The binder covered a patch of adenylylsulfate kinase from Casjensviridae made up of a short strand, the loop after it and one face of the following helix.

Target sequence: MAKRILICGLPGSGKTTLGAALARVLPATHIDGDNARSTYSDWDFSDEGRVRQAQRMRELADTNGGLVVASFVCPTEETREAFAPDLIVFMDTVQKSRYPDTDEMFERPQQVAVQVTAEVMQPTLERIAACLRYLTPQGTMIGRYQPWHAGHTALFRETLARSGYVGIGVRTVQPSPDNPYTYPQIEQRIHHALHAHAGSYHIYPVPDVRGVYYGRDVGYAVERIELSPEIESIRATDIRAAEQPANR

Starting minibinder, 69 residues: MKFEIRFNDLGFRLTLYSDEDGRPVADVDTTDEDLARALASFFLGEDYTVIYEDEDGNEVTITYNRDDD

In silico complex, binder last:
């Protein structure tokens, strides 16, 4: 299940450049409208041609897992409905393009997650990427992960199957015999375990965990996922005992 | 100023500024207050400003400064 991030705006607004840069840091798959038009030999810029491009871009995005960044003009509400993005990034960096017909037909998007008004450089690029990760519709796992182990990987895979993108909230606790691993060590261990799932998750610290279940419906669910007895028998305490102190 | 957060009756806006020249670069909009606070927490250790409209329509400004190091 792909999560579709649309980067739209007038020709020449910087969509492809930002799309490529964001895809590198998220990470995400990058698809570009001109590449799609070239691949399908379809340069029809009529209203029908633009809807067909949006449909094709959606199909291309949906053949991928995780985050997909799609950069193309996508000029109207109809084309955006056909693409059906999860998030919209609007490049509001130019008022005119080389194509007056496109300028005239372009409808400013209304439900924009990120509106870009100037050239994006570091560190702003990383800040936008972080915002997109948090804003992407996702399943959430929250835990201490002291350390992450195969039981957590199994839960991750079930969460990913249900949600399409997973946020891994790491409860940051004071160092102790039960919590010997630092946040960077936990993060590195998760990345190692989930290397095949790059673009399907992000990791963030959660210093004061309130949980994702407040008893009020805000568009997400809280669910216990049952795993095999063998996997549920895995204990972080046993792994810590085998690894400490020499493996810190 | 690296960023600021504005509250209004339509939602929350985080404005990101260029470190090099202080120009605004991007606006991030959400209607989810818990998410807006999580995004602000991501930038802990940076100076930031929260701007919101109170029940009487008055603009309230709160500036959070990092330690004087």
């Amino acid at each position: 299940m792909a999560k579709r991030i649309l980067i739209c705006g007038l020709p020449g607004s910087g969509k492809t450049t930002l799309g490529a840069a964001l895809a590198r840091v998220l990470p995400a798959t990058h698809i570009d409208g001109d590449n799609a038009r070239s691949t399908y030999s379809d340069w029809d810029f009529s209203d029908e041609g633009r809807v067909r491009q949006a449909q094709r871009m959606r199909e291309l995005a949906d053949t991928n897992g995780g985050l997909v960044v799609a950069s193309f003009v996508c000029p109207t509400e109809e084309t955006r409905e056909a693409f059906a993005p999860d998030l919209i990034v609007f490049m509001d960096t130019v008022q005119k393009s080389r194509y007056p017909d496109t300028d005239e037909m372009f409808e400013r998007p209304q439900q924009v997650a990120v509106q870009v008004t100037a050239e994006v450089m570091q560190p702003t690029l990383e800040r936008i990427a972080a915002c997109l990760r948090y804003l992407t519709p996702q399943g959430t796992m929250i835990g201490r992960y002291q350390p992450w182990h195969a039981g957590h990987t199994a839960l991750f895979r079930e969460t990913l199957a249900r949600s399409g993108y997973v946020g891994i909230g790491v409860r940051t606790v004071q160092p102790s015999p039960d919590n010997p691993y630092t946040y960077p060590q936990i993060e590195q261990r998760i990345h190692h375990a989930l290397h095949a799932h790059a673009g399907s998750y992000h990791i963030y610290p959660v210093p004061d965990v309130r949980g994702v279940y407040y008893g009020r419906d805000v568009g997400y669910a809280v669910e216990r996922i049952e795993l095999s007895p063998e996997i549920e028998s895995i204990r972080a305490t046993d792994i810590r005992a085998a690894e400490q102190p020499a493996n810190r | 100023m690296k960023f600021e957060i504005r509250f209004n009756d339509l939602g929350f806006r985080l404005t990101l500024y260029s470190d090099e020249d202080g120009r605004p670069v991007a606006d991030v909009d959400t209607t989810d207050e818990d998410l807006a606070r999580a995004l602000a927490s991501f930038f802990l250790g940076e100076d930031y400003t929260v701007i919101y409209e109170d029940e009487d329509g008055n603009e309230v400004t709160i500036t959070y400064n990092r330690d004087d190091d």

The binder's third strand paired with the target backbone between A113 and A118. Its helix lay against target A130, C131, Y134 and L135, while its D19 and E46 formed salt bridges with target R127. All mutations were in the binder, and every residue numbered above 69 belongs to the target. The structures and binding effects are computed predictions, so experiments might show something different. Each round was compared with the best design so far, called the reference, which at first was the starting design.

## Round 1: K2D+L35Y+L39W

In the binder helix, L35 rested on target Y134 and L135, and L39 on C131 and Y134. Loop residue K2 only grazed R127. Versus the reference, K2D+L35Y+L39W was predicted to bind worse. The variant could not be placed reliably on the target. Two large aromatics may have crowded the helix contact, although no mutation was tested separately.

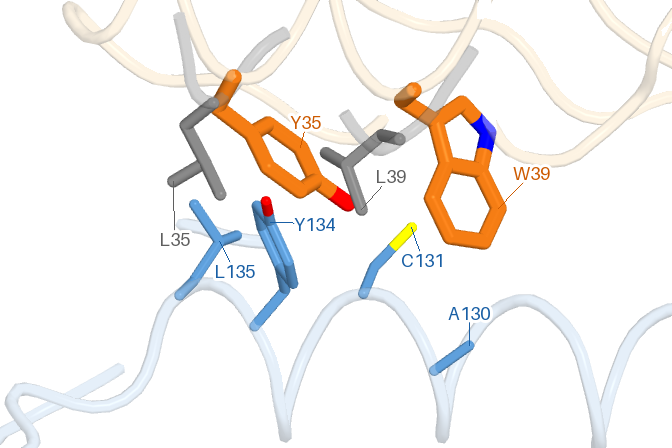
Binder L39W and L35Y beside target A130, C131, Y134 and L135, with old side chains gray, new ones orange and target residues blue. Here and below, any dashes link polar atoms that lie close in one sampled model; the text counts only contacts that most of the models share.

## Round 2: P24E

P24, in the loop leading into the binder's pairing strand, brushed target T117 and A118. Our model suggested that P24E hindered recognition of the target. No dependable pose emerged. Proline may have steadied the entry to the strand in this starting sequence.

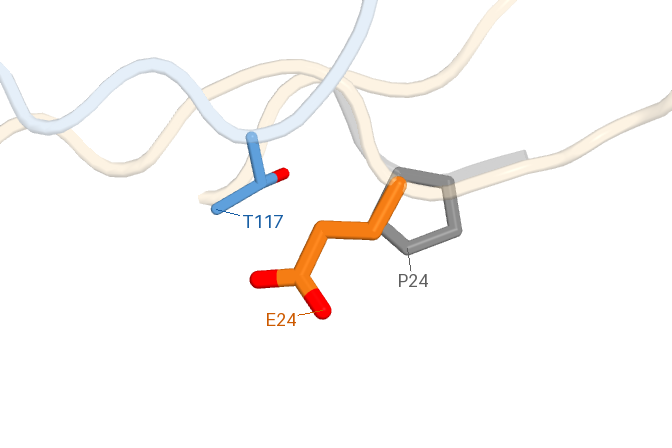
Binder P24E beside target T117.

## Round 3: D19S

Binder loop residue D19 lay against target P123 and formed a salt bridge with R127. With D19S, predicted binding went down. The binder's placement became uncertain, plausibly because a short, neutral serine could not replace the charge pairing with arginine.

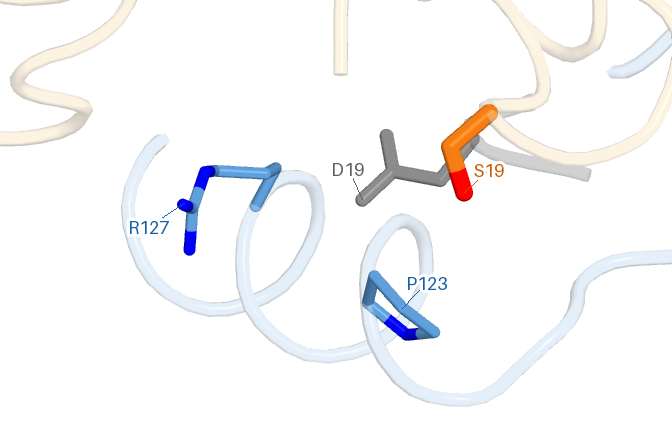
Binder D19S with target P123 and R127.

## Round 4: A26V+V28L+F43Q

On the pairing strand, A26 contacted target V116 and I128, and V28 contacted V114 and C131. Helix residue F43 leaned on R127. Compared with the reference, A26V+V28L+F43Q was expected to bind less well. No trustworthy complex was obtained. Larger strand side chains might have pushed the backbones apart, or glutamine might have removed useful nonpolar packing.

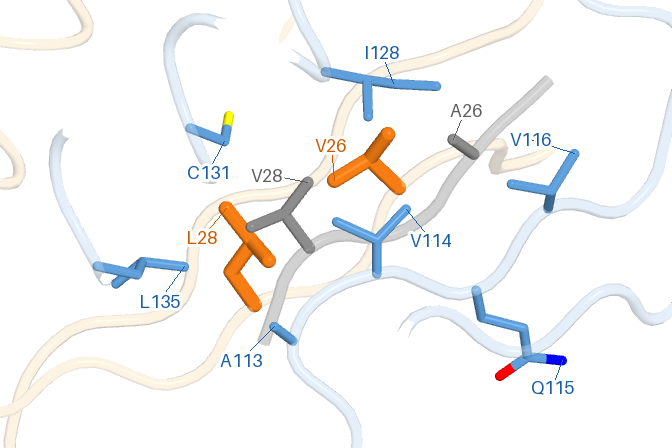
Binder A26V and V28L among target residues including V114, V116, I128 and C131.

## Round 5: D19W

This mutation put tryptophan in place of the aspartate that met target P123 and R127. The model indicated that D19W impaired recognition of the target. There was no reliable pose to inspect. Since both a small and a large neutral residue had fared worse, loss of the negative charge was the simplest explanation.

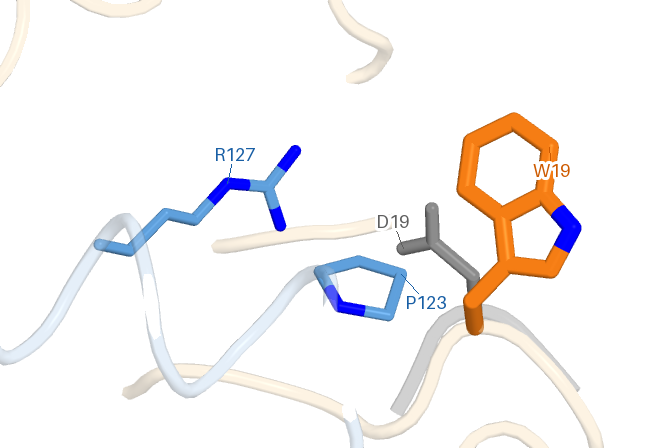
Binder D19W near target P123 and R127.

## Round 6: D27H

Binder D27 paired with target Q115 through a hydrogen bond between their backbones. With D27H, computed binding stayed about where it was. Histidine kept that bond and added packing against Q115, apparently to little benefit. The starting design remained the reference.

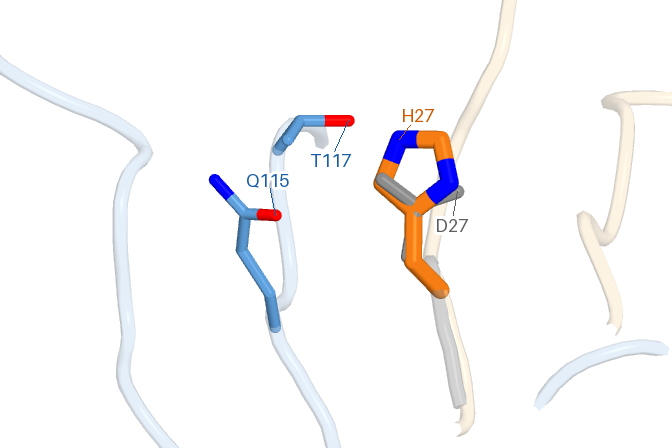
Binder D27H beside target Q115 and T117.

## Round 7: P24E+D29N+F42Y

P24 sat lightly against target T117 and A118, strand residue D29 paired with the A113 backbone, and helix residue F42 lay on A130 and Y134. Versus the reference, P24E+D29N+F42Y was predicted to bind better, and all three mutations were carried forward.

The binder shifted, and the E24 backbone formed a hydrogen bond to T117. N29 and Y42 kept their predecessors' contacts. Binder T30 and L39 reached target L135 and A38 reached Y134, while L16 left I128 and L35 left Y134. P24E alone had been unfavorable, so the gain probably depended on D29N, F42Y or the combination.

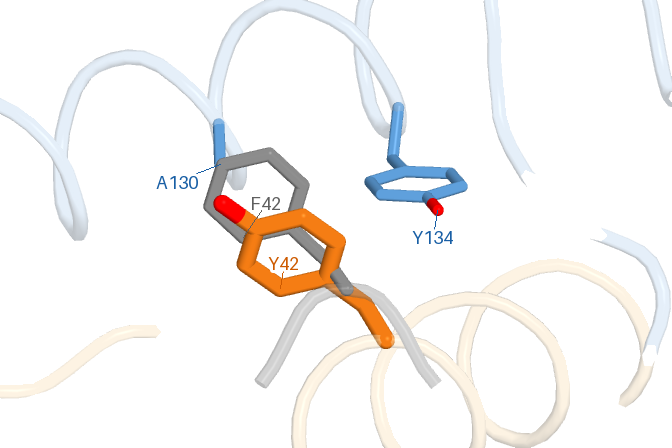
Binder F42Y with target A130 and Y134, the old binder laid onto the new pose.

## Round 8: D27I

In the new reference, D27 still shared a backbone hydrogen bond with target Q115. Our model suggested that D27I had little effect on recognition, and it was not kept. Isoleucine preserved the bond and packed against Q115, and binder D34 met target Y220. However, A26 lost V116 and the E46 salt bridge to R127 broke, so gains and losses may have cancelled.

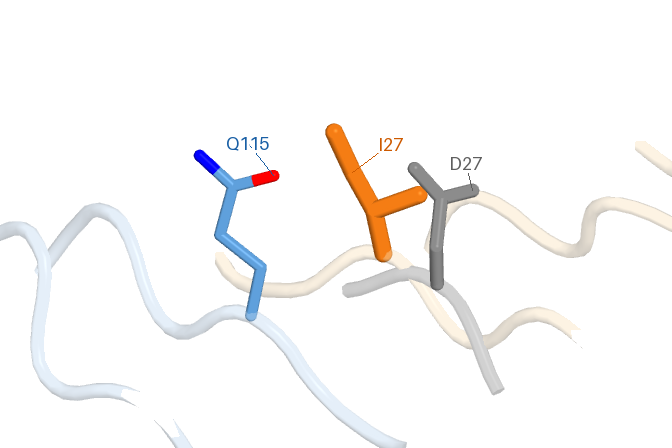
Binder D27I beside target Q115.

## Round 9: F43I

Helix residue F43 now rested against target R127 and C131. Predicted binding fell with F43I. Isoleucine contacted A130 and Y134 instead, and binder L44 took up packing on R127. Among other rearrangements, the contacts of E24 with T117, V25 with A118 and T30 with L135 disappeared. The phenyl ring probably filled its space in a way that also kept the strand seated.

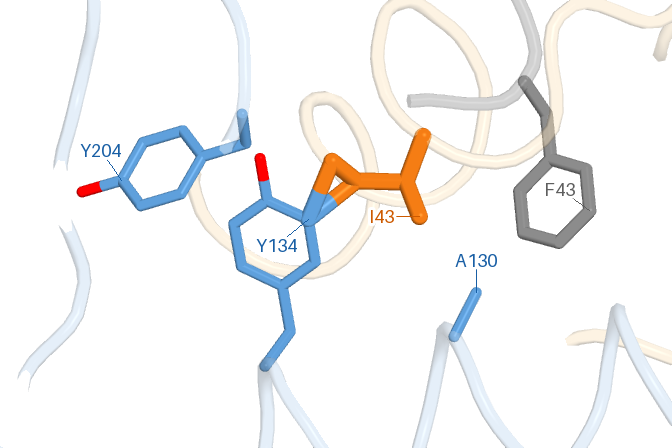
Binder F43I with target A130, Y134 and Y204, the old binder laid onto the new pose.

## Round 10: V25Y

Strand residue V25 hydrogen-bonded to target T117 through its backbone and nestled among A118, V120 and T124. Against the reference, V25Y was predicted to bind far worse. No convincing pose remained. Tyrosine was likely too large for this recess, and a clash here could also have disrupted the backbone pairing.

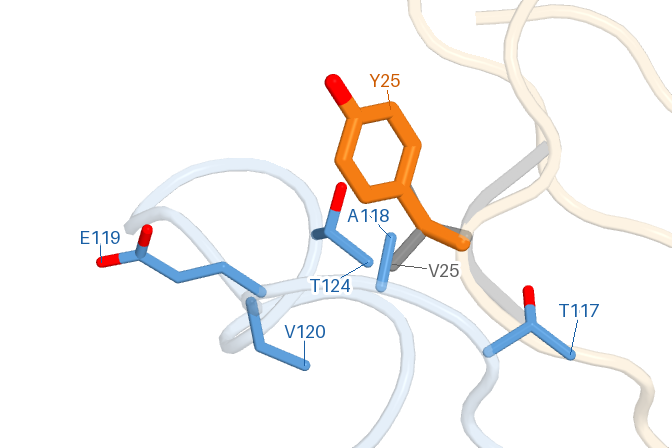
Binder V25Y with target T117, A118, E119, V120 and T124.

## Round 11: T30I

T30, at the far end of the pairing strand, touched target L135. The model suggested that T30I weakened recognition of the target. Isoleucine found no lasting contact, and binder E24, A38 and L39 lost their contacts with T117, Y134 and L135, respectively. L16 regained I128 and N29 bonded to the V112 backbone. The extra bulk may have unsettled the neighboring helix packing.

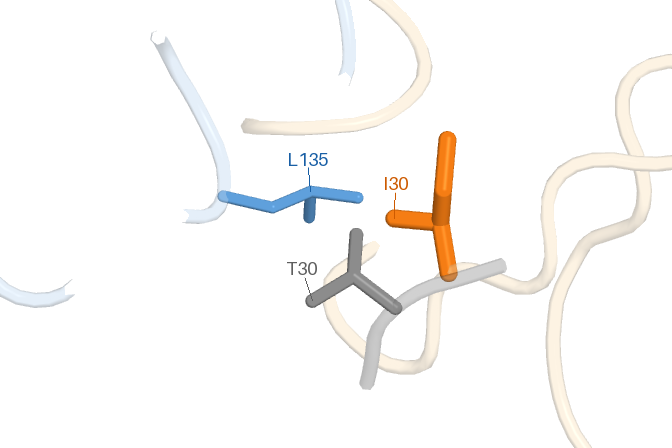
Binder T30I near target L135.

## Round 12: L14A+L44F+Y64W

L14, on the binder's second strand, only skimmed target C131. Loop residue L44 and fifth-strand Y64 had no persistent target contact. With L14A+L44F+Y64W, modelled binding dropped sharply. The complex could not be modelled with confidence, and the sparse original contacts did not explain so large a loss. Damage to the binder's own packing was one possibility.

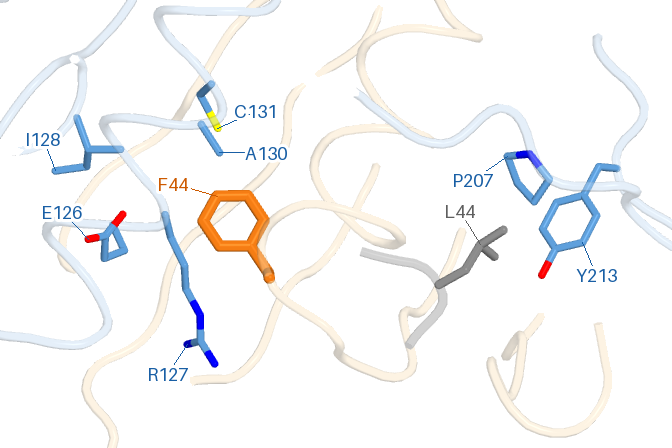
Binder L44F near target residues including R127, A130, C131 and P207, the variant laid onto the earlier design's pose.

## Round 13: L35I

Helix residue L35 lay against target L135. Versus the reference, L35I was predicted to bind better, and it was carried forward. Isoleucine retained the L135 contact, while binder L39 lost its own contact with that residue. These changes did not explain the gain, though a differently branched side chain of the same size may have fitted more comfortably.

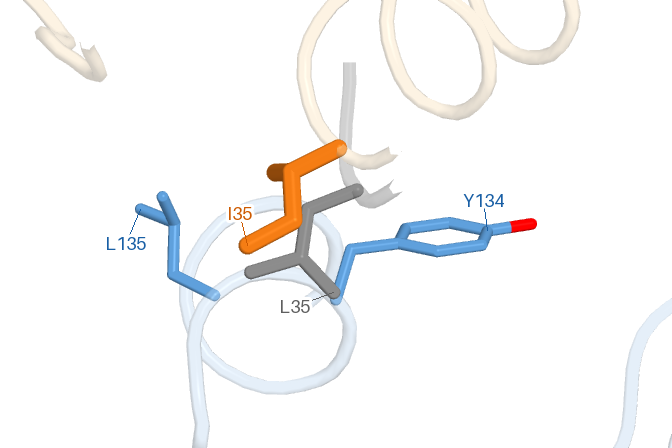
Binder L35I beside target Y134 and L135.

## Round 14: E24L+D27I+T30V

Binder E24 and D27 made backbone hydrogen bonds to target T117 and Q115, and T30 contacted L135. Our model suggested that E24L+D27I+T30V greatly hindered recognition. All three contacts survived, I27 added packing on Q115, and N29 bonded to the V112 backbone, but A26 lost V116 and I35 lost L135. D27I had been neutral earlier, which cast suspicion on losing the charge at position 24, the hydroxyl at position 30, or both.

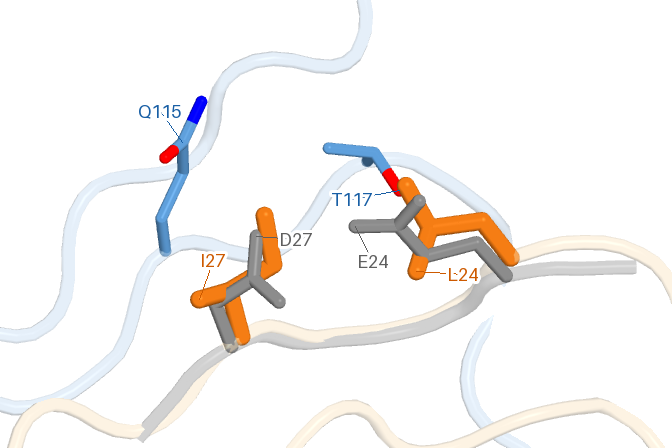
Binder D27I and E24L with target Q115 and T117.

## Round 15: D27I

D27, the backbone partner of target Q115, was mutated alone in a reference that now contained I35. With D27I, predicted binding went up, and the mutation was kept. The pose shifted, isoleucine added Q115 packing to the backbone bond, and A26 again lost V116.

Beta-branched residues suit strands, which may have helped. Only L35I separated this comparison from round 8, however, so the benefit appeared to depend on that background. The result also pointed to E24L, T30V or both as the trouble in round 14.

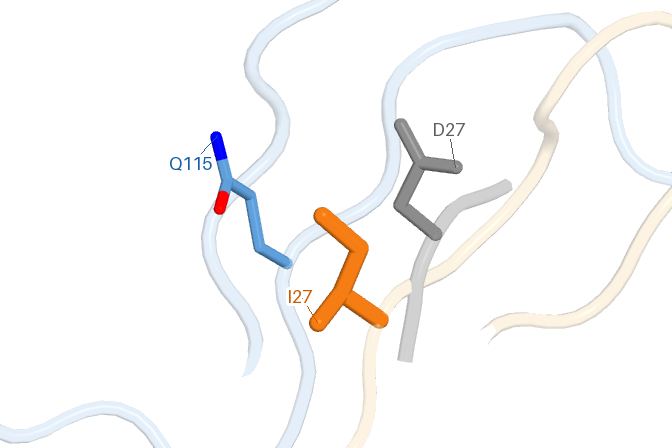
Binder D27I next to target Q115.

## Round 16: F3L+Y48R+Y64F

F3, Y48 and Y64 sat on the binder's first, fourth and fifth strands, none in sustained contact with the target. Relative to the reference, F3L+Y48R+Y64F was expected to bind better, and it became the new reference. The pose moved, but the new residues made no stable target contacts either. An indirect effect through the binder's fold was plausible, and no single mutation could be credited.

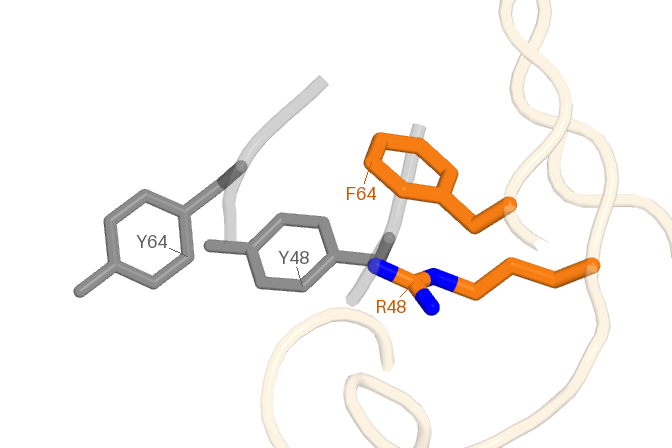
Binder Y64F and Y48R, the old binder laid onto the new pose, with no target residue close enough to draw.

## Round 17: S41D

Helix residue S41 made only glancing contact with target P207. The model suggested that S41D left recognition essentially unchanged, and serine was retained. Aspartate touched P207 just as lightly, consistent with a peripheral position that could tolerate a charge.

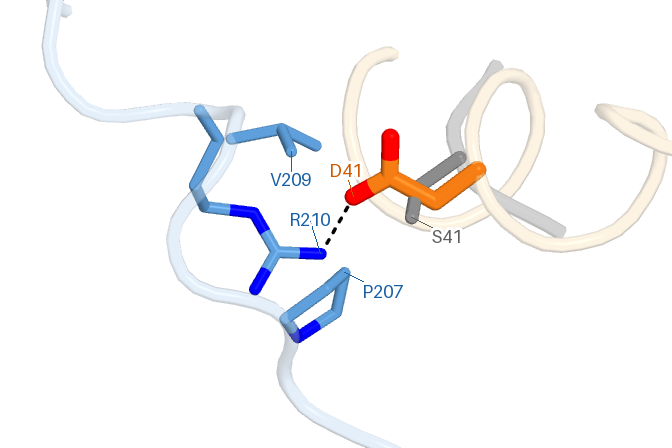
Binder S41D near target P207, V209 and R210.

## Round 18: T30S

Strand residue T30 still rested on target L135. Computed binding declined with T30S, so the reference stood. Serine scarcely reached L135, and binder I35 lost a contact it had by then made with Y134. Threonine's methyl group probably supported the packing here. With isoleucine also unfavorable, the site seemed to prefer threonine's intermediate size.

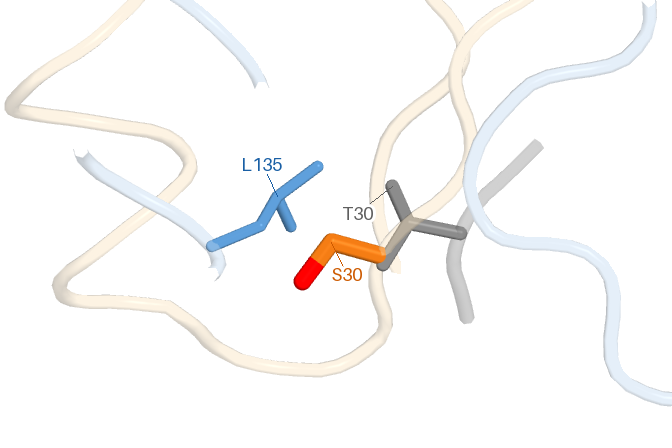
Binder T30S beside target L135.

## The best design and what the predictions favor

The best design came from round 16 and was predicted to bind far better than the start, with a confidently modelled interface. It carried F3L+P24E+D27I+D29N+L35I+F42Y+Y48R+Y64F.

Final sequence: MKLEIRFNDLGFRLTLYSDEDGREVAIVNTTDEDIARALASYFLGEDRTVIYEDEDGNEVTITFNRDDD

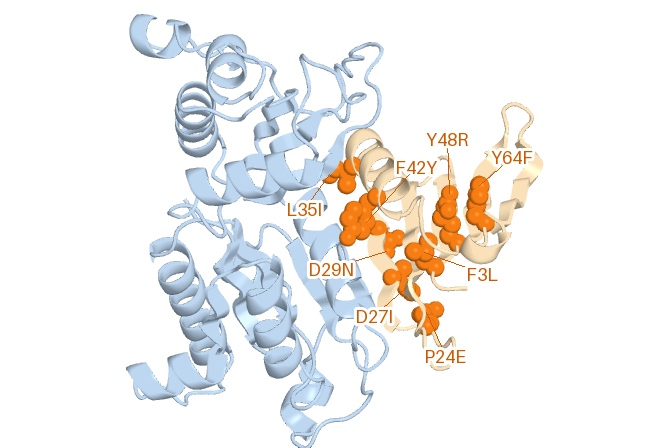
The whole final complex, with the target pale blue, the binder pale orange and side chains that differ from the start as orange spheres.

The predictions favor a binder strand whose positions 25, 27 and 29 pair with the target backbone from A113 to A118. Its packing side chains are compact: V25 against A118, V120 and T124, A26 against I128, and V28 against V114 and C131. Isoleucine at 27 can help over Q115, depending on the surrounding sequence, and threonine is preferred at 30 beside L135.

Against the target helix, they favor medium aliphatic residues at binder positions 35 and 39 and aromatic rings at 42 and 43, together covering R127, A130, C131, Y134 and L135. Target R127 also takes acidic partners, D19 and E46, although only D19 was tested by mutation.

The predictions argue against removing the charge at 19, putting a bulky ring at 25, exchanging the ring at 43 for isoleucine, or making 30 larger or smaller. Added bulk at 26, 28, 35 and 39, and nonpolar replacements at 24 and 30 together, also look unfavorable, though that evidence comes from combined mutations. Positions with little or no target contact deserve care too, since changing them in groups moved predicted binding in both directions.